# An antibody Fv against a Corynebacterium ImmA/IrrE metallo-endopeptidase

The starting design is an antibody Fv that sits across helices and loops of its target, an ImmA/IrrE family metallo-endopeptidase from Corynebacterium. Every structure and binding effect described here is computed, not measured.

Target sequence: MITNPDLARLAESMGVRLQRHDGGPKGLYFDDTRTISTRRGLTIAEYRSTLAHELAHAHYRDVPCRDPVRHARQERRADRWAARLLLDGVDVAGALQWHNHHRAPAAHDLEVTHHLLDTYLNMARTGLSTT

Starting design: VH: EVQLVQSGAEVKKPGESLKISCKGSGYFFSNERIGWVRQMPGKGLEWMGIILPANSKTRYSPSFQGQVTISADKSITTAYLQWSSLKASDTAMYYCARNLGFLIAGLQHWGQGTLVTVSS VL: DIVMTQTPLSSPVTLGQPASISCRSSQSAVDEFGDTKFYWLQQRPGQPPRLLIYEVSIRASGVPDRFSGSGAGTDFTLKISRVEAEDVGVYYCMQGVQRPITFGGGTKVEIK

A model of the two together, with the target as the first chain:
Amino acid sequence: MITNPDLARLAESMGVRLQRHDGGPKGLYFDDTRTISTRRGLTIAEYRSTLAHELAHAHYRDVPCRDPVRHARQERRADRWAARLLLDGVDVAGALQWHNHHRAPAAHDLEVTHHLLDTYLNMARTGLSTT
Amino acid sequence: EVQLVQSGAEVKKPGESLKISCKGSGYFFSNERIGWVRQMPGKGLEWMGIILPANSKTRYSPSFQGQVTISADKSITTAYLQWSSLKASDTAMYYCARNLGFLIAGLQHWGQGTLVTVSS
Amino acid sequence: DIVMTQTPLSSPVTLGQPASISCRSSQSAVDEFGDTKFYWLQQRPGQPPRLLIYEVSIRASGVPDRFSGSGAGTDFTLKISRVEAEDVGVYYCMQGVQRPITFGGGTKVEIK
């Protein structure tokens, strides 16, 4: 399982600066400065999932988009990227089986949000290669 | 700094076995895919296959299925490419590459290459 | 398998002049989510390949802005706005939309 120090090292290798903020959205990405800001007070699962999501925007060099359709596409692409980053090679099936296929407690044990776990499972169900 | 360091050049005879290595450093080896690429003398690039070291899940190009074995040892951050019986047609440069054509493609890195020469 | 066809095979260019390389895939490089898994690599003489462009048009880290990628579906182009001496080498297109991953035959850029 990729750790918080590993995520920080990944950000550094991508030329991405990390900072924190109070209030507002869980995460922000500023492509002009390649800076990610995460809200203080997030749970471990929220922080990991938010940081991975914002790193996806850095990977794709995403910029703000006024078109709601294109914005939604950027967000879904970022979710898919983040889900693979955090969950590829992890025993997701084992975590689900342990929790009788209840996703919320499985996501908690996997240290990701329920939303990110759902994203990952939807990719596997549609036959998207995880390799 | 991310590095993929491959084992040195090899000179072999047909029928001999060989295992070449690709040692990664400066990244989380287990969660990043390692691919192998062949470049025959004076020719282009050919994808041989890929491994995810975390679970050793491996995929081969149909042209190389059964011809080579791709493996990894995550405890020493090393991927391997091996032949049980080399042929003269295996003479080529072999590259390992991190994240070739996959999720973190923008962080793609290549090893320096291992020249394998197979001749009688 | 997806066949990647590059043209030209050789591109001799005067220093400071532009170069343009085309690649056509036999099938779409667009995946089921609408993302285009298309890449450009550079191989300088005596060196391993390196990534130049990913996702059609995004420059990899450290790649100068004189390199640009464009295209859609099955037709893609790499442009070098002003060729420099260090740009000599072989350029390959690559698709990652389906296995096996396949490469174009290469385009040799050289100074004339």

The prefixes H: and L: mark the binder's heavy and light chains, and unprefixed residues belong to the target. Numbering is sequential along each chain.

Initially, H:Leu103 in CDR-H3 rests against Trp81, Arg84 and Leu85. H:Arg33 forms a salt bridge with Asp88, while L:Asp35 pairs with Arg77 and Arg80.

## H:Arg33Lys, H:Arg59Gly and L:Phe33Ile

This candidate is predicted to bind far worse than the starting design. Beforehand, H:Arg33 engages Asp88 and the Thr130 backbone, H:Arg59 touches Thr131, and L:Phe33 lies against Arg80 and Leu128. Smaller side chains may fall short of these partners, but no reliable pose is available to check.

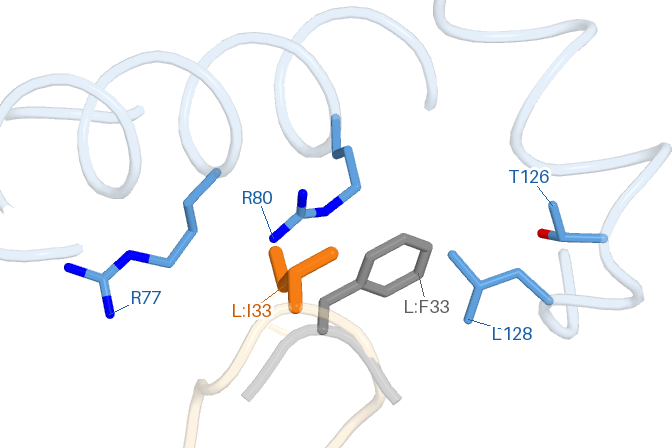
L:Phe33Ile laid onto the earlier pose, with the old side chain gray, the new one orange, and target Arg77, Arg80, Thr126 and Leu128 blue. Here and below, any dashes link polar atoms that lie close in one sampled model; the text follows the consensus of the predictions, so the two can differ.

## H:Phe28Lys and H:Lys57Phe

As a result of these swaps, much predicted affinity is lost. They replace the ring beside Ile2 and Asp6 with a charge, and the lysine beside Thr131 with a ring. The candidate's placement is uncertain, leaving the cause open.

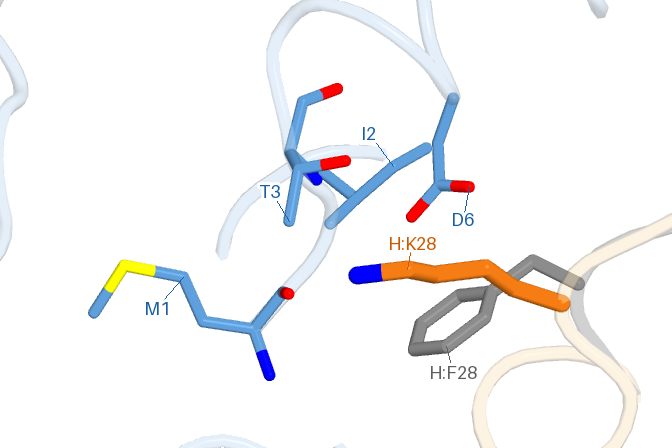
H:Phe28Lys laid onto the earlier pose, near target Ile2 and Asp6.

## H:Asn31Tyr and L:Phe33Ile

This pair is expected to strongly disfavor complex formation. H:Asn31 originally only grazes Met1, Ile2 and Asp88, and the new contacts cannot be assigned. A second setback involving L:Phe33Ile suggests, without proving, that a flat ring suits Arg80 better than a branched chain.

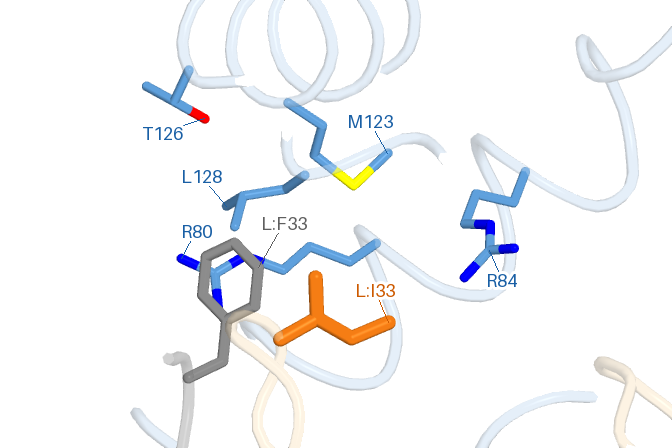
L:Phe33Ile with target Arg80, Arg84, Met123, Thr126 and Leu128.

## H:Arg33His and L:Glu55Met

For these swaps, the computed verdict is highly unfavorable. Histidine, short and mostly neutral, is unlikely to preserve the Asp88 salt bridge, while methionine replaces the glutamate against Tyr60. Without a trustworthy pose, this reasoning rests on chemistry alone.

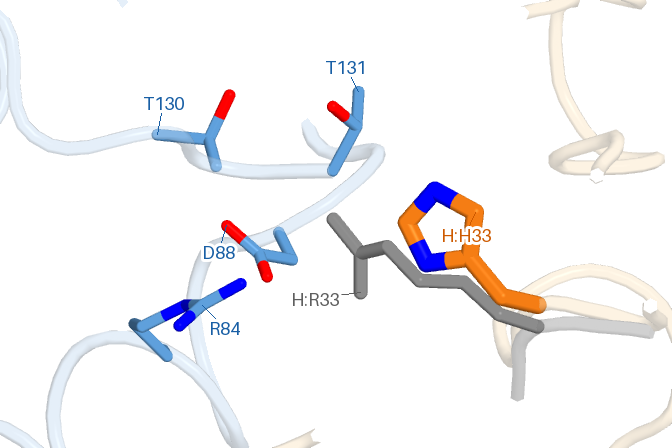
H:Arg33His laid onto the earlier pose, near target Arg84, Asp88, Thr130 and Thr131.

## H:Phe102Gly and H:Leu107Phe

With these CDR-H3 swaps, the binder's modelled hold becomes far looser. Originally H:Phe102 brushes Arg84 and H:Leu107 rests on Met14. A floppier loop or crowding at Met14 could be responsible, but no dependable arrangement emerges. The starting design remains the best design so far.

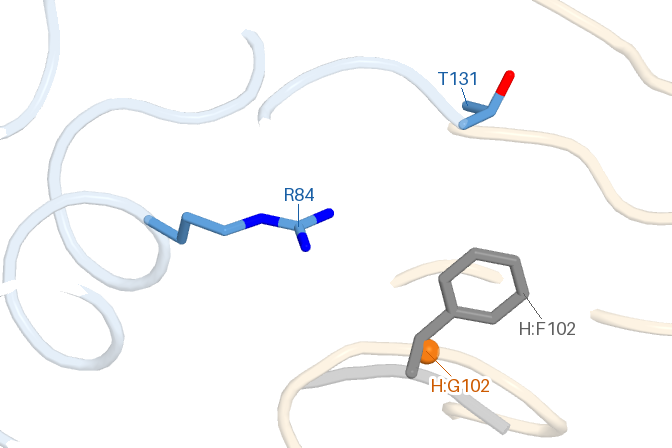
H:Phe102Gly with target Arg84 and Thr131.

## H:Gly101Pro, H:Phe102Gly and L:Glu32Arg

Assessed for binding, this candidate is predicted to be stronger than the best design so far, and all three swaps carry forward. H:Pro101 meets Leu85, where glycine had no lasting contact, and may stiffen the loop. L:Arg32 trades glutamate's Leu128 contact for packing on Thr126 and Gly127 and hydrogen bonds to the Met123 and Thr126 backbones. Arginine can donate to backbone carbonyls, which glutamate's carboxylate cannot.

The pose also shifts: H:Tyr27 engages Asp6 and Arg9 as H:Phe28 leaves the interface. No single swap can take the credit, and H:Phe102Gly has now accompanied both a loss and a gain.

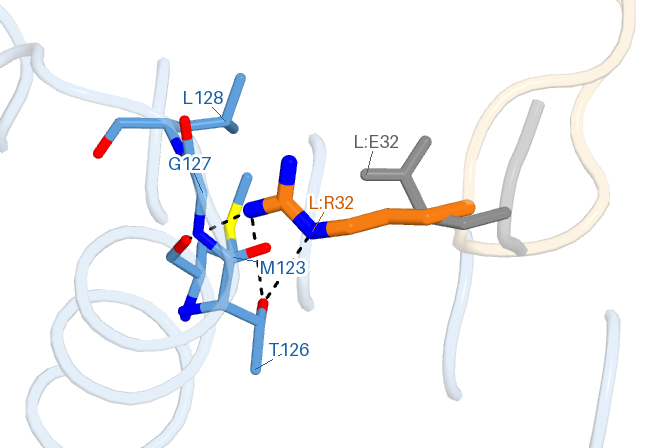
L:Glu32Arg with target Met123, Thr126, Gly127 and Leu128.

## H:Tyr27Arg, H:Gly102Ile and L:Tyr54Asp

Here the prediction is much worse binding than the best design so far. In a shifted pose, H:Arg27 gains a salt bridge to Asp6 but approaches the like-charged Arg9, and H:Ile102 presses on Arg84. L:Asp54 loses tyrosine's packing and backbone hydrogen bond at His59. Repulsion and that loss plausibly outweigh the new bridge.

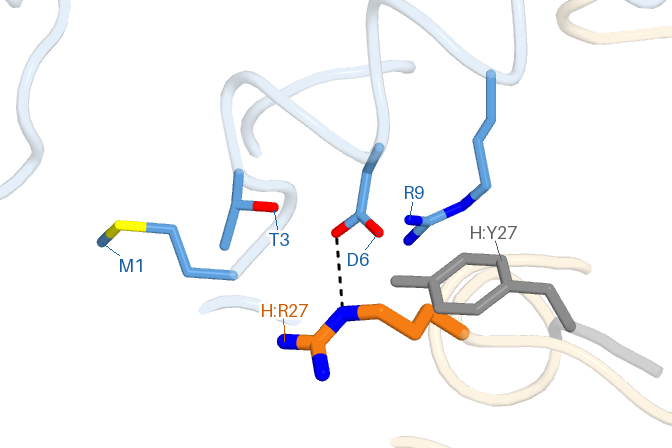
H:Tyr27Arg near target Asp6 and Arg9, with the old binder laid onto the new pose.

## H:Phe29Leu and H:Leu103Thr

These swaps bring a gain in predicted affinity, and both are kept. H:Leu29 retains Ile2 and Asp6 but releases Leu10, which H:Tyr27 takes up as it leaves Asp6. H:Thr103 only skims His59, where H:Leu100 now packs. H:Pro101 loses Leu85, while H:Arg33 regains its Thr130 backbone bond. The smaller side chains may let their neighbors settle better.

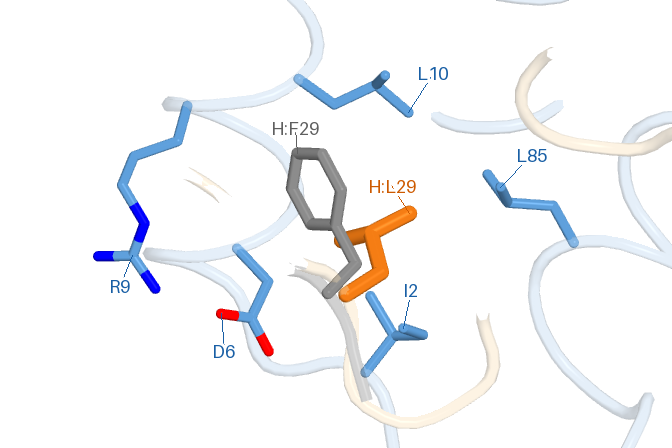
H:Phe29Leu with target Ile2, Asp6, Arg9, Leu10 and Leu85.

## L:Phe33Glu, L:Asp35Glu and L:Tyr54Ser

In the model, this trio strongly disfavors complex formation. L:Glu33 gains a salt bridge with Arg80, but L:Glu35 loses the one aspartate made, so the bridge merely moves. Meanwhile L:Ser54 gives up His59 and L:Arg32 loses its Met123 bond, apparently with little compensation.

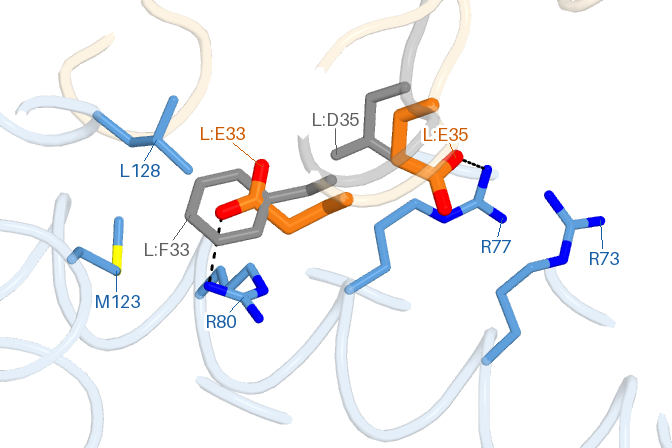
L:Asp35Glu and L:Phe33Glu with target Arg77, Arg80, Met123 and Leu128.

## H:Pro101Phe, H:Ile104Asp and L:Tyr54Asn

Against this target, the combination is computed to be very unfavorable. H:Phe101 lies against Trp81, Arg84 and Leu85 but lacks proline's Leu10 contact and backbone hydrogen bond to Trp81. H:Asp104 loses isoleucine's glancing contacts, and L:Asn54 hydrogen-bonds to His59 without tyrosine's packing. Extra bulk in the loop seems not to repay these losses.

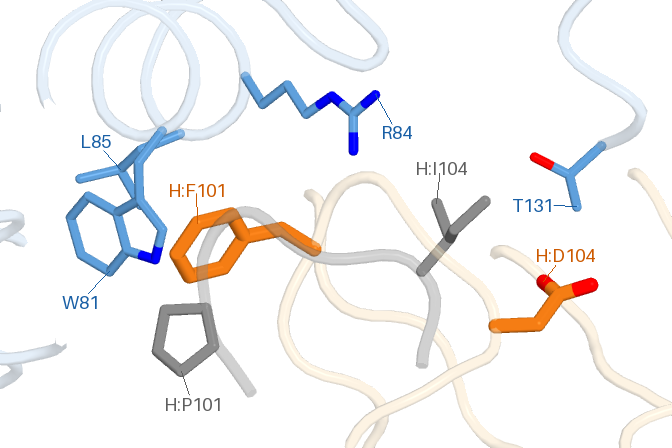
H:Pro101Phe and H:Ile104Asp near target Trp81, Arg84, Leu85 and Thr131, with the old binder laid onto the new pose.

## H:Arg33Tyr and H:Gly102Val

The predicted effect of these swaps is a far looser hold. H:Tyr33 touches Thr131 but replaces neither the Asp88 salt bridge nor the Thr130 bond. H:Val102 adds packing on Trp81, Arg84 and Leu85, while glycine's backbone bond to Arg84 passes to H:Pro101. Lost charge pairing, a distorted loop or both may be responsible.

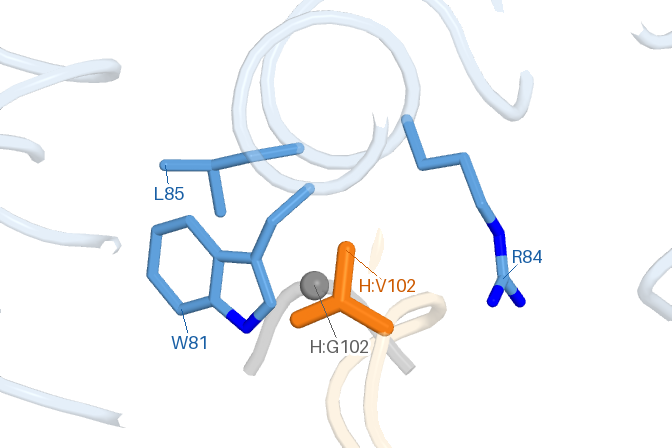
H:Gly102Val with target Trp81, Arg84 and Leu85.

## H:Phe28Trp and H:Pro53Phe

Compared with the best design so far, this candidate is predicted to bind more strongly, and it takes that place. Neither position steadily touches the target before or after, so direct contacts do not explain the gain. The loops may adjust: H:Ala54 now meets Gly89, and H:Arg33 packs against Asp88, though close to the like-charged Arg84. Hydrogen bonds from H:Gly102 to Arg84 and from L:Arg32 to Met123 disappear.

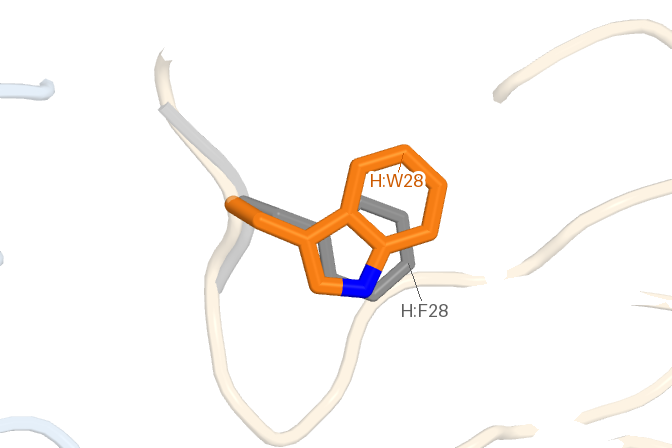
H:Phe28Trp, with no target residue near enough to draw.

## H:Leu29Phe and L:Glu55Arg

This candidate is expected to bind far worse. H:Phe29 leaves Ile2 for Arg9 and Leu10, and H:Tyr27 loses Leu10 and Ser13, suggesting that the rings compete for space. L:Arg55 keeps the Tyr60 contact but brings positive charge near Arg77, another possible cost.

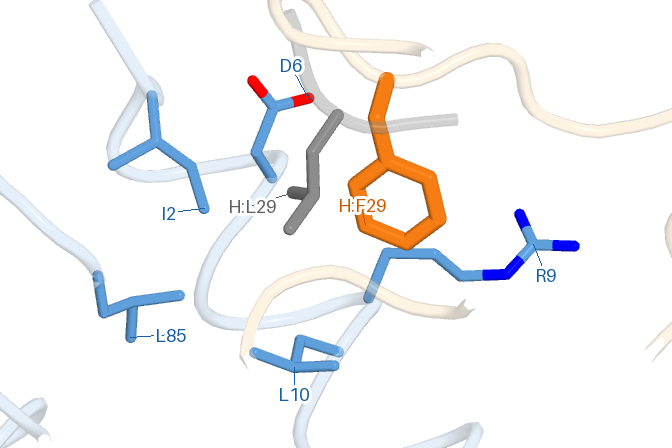
H:Leu29Phe with target Ile2, Asp6, Arg9, Leu10 and Leu85.

## H:Leu29Ile, H:Lys57Thr and L:Arg99Gly

With these swaps, computed affinity falls sharply. H:Ile29 keeps leucine's partners, Ile2 and Asp6. However, H:Thr57 loses its Thr131 contact, L:Gly99 loses the hydrogen bond to that residue's backbone, and neighboring bonds to Ser129 and Thr130 vanish. Release of the target's tail is the likelier cause.

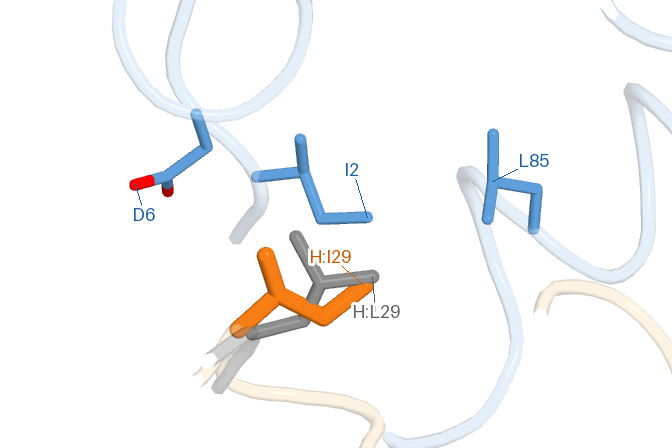
H:Leu29Ile with target Ile2, Asp6 and Leu85.

## The resulting design

The best design overall carries H:Phe28Trp, H:Phe29Leu, H:Pro53Phe, H:Gly101Pro, H:Phe102Gly, H:Leu103Thr and L:Glu32Arg. It is predicted to bind far better than the starting design, through a confidently modelled interface.

Final design: VH: EVQLVQSGAEVKKPGESLKISCKGSGYWLSNERIGWVRQMPGKGLEWMGIILFANSKTRYSPSFQGQVTISADKSITTAYLQWSSLKASDTAMYYCARNLPGTIAGLQHWGQGTLVTVSS VL: DIVMTQTPLSSPVTLGQPASISCRSSQSAVDRFGDTKFYWLQQRPGQPPRLLIYEVSIRASGVPDRFSGSGAGTDFTLKISRVEAEDVGVYYCMQGVQRPITFGGGTKVEIK

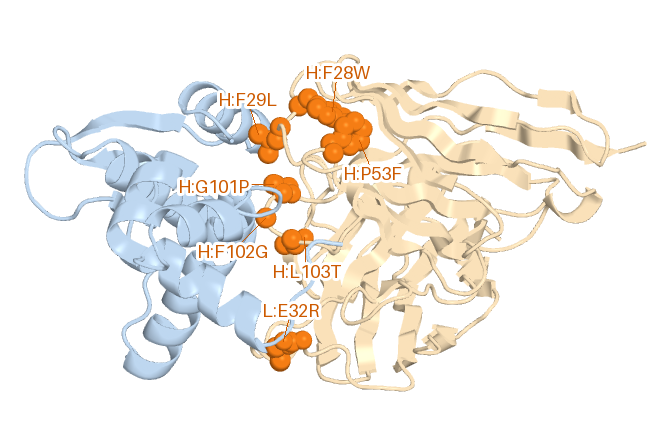
The whole final complex, with the target pale blue, the binder pale orange and the changed side chains as orange spheres.

## What this target wants from a binder

Because the swaps come in groups, each preference is an inference. Along the target's N-terminal stretch, the predictions favor aromatic H:Tyr27 on Arg9, Leu10 and Ser13, with the smaller, aliphatic H:Leu29 on Ile2 and Asp6. Near Trp81 they favor the compact run of H:Pro101, H:Gly102 and H:Thr103. Aromatic H:Trp28 and H:Phe53 are favored as a pair, apparently indirectly.

They also favor matched charges, with H:Arg33 at Asp88 and L:Asp35 at Arg80, alongside the rings of L:Phe33 on Arg80 and L:Tyr54 on His59. Long, basic side chains suit the tail from Thr126 to Thr131, supplied by L:Arg32, L:Arg99, H:Lys57 and H:Arg59.

The predictions argue against added bulk at H:Pro101 or H:Gly102, positive charge beside Arg9 or Arg77, small polar replacements for L:Tyr54, and any swap that gives up the Asp88 salt bridge or the hold on the tail.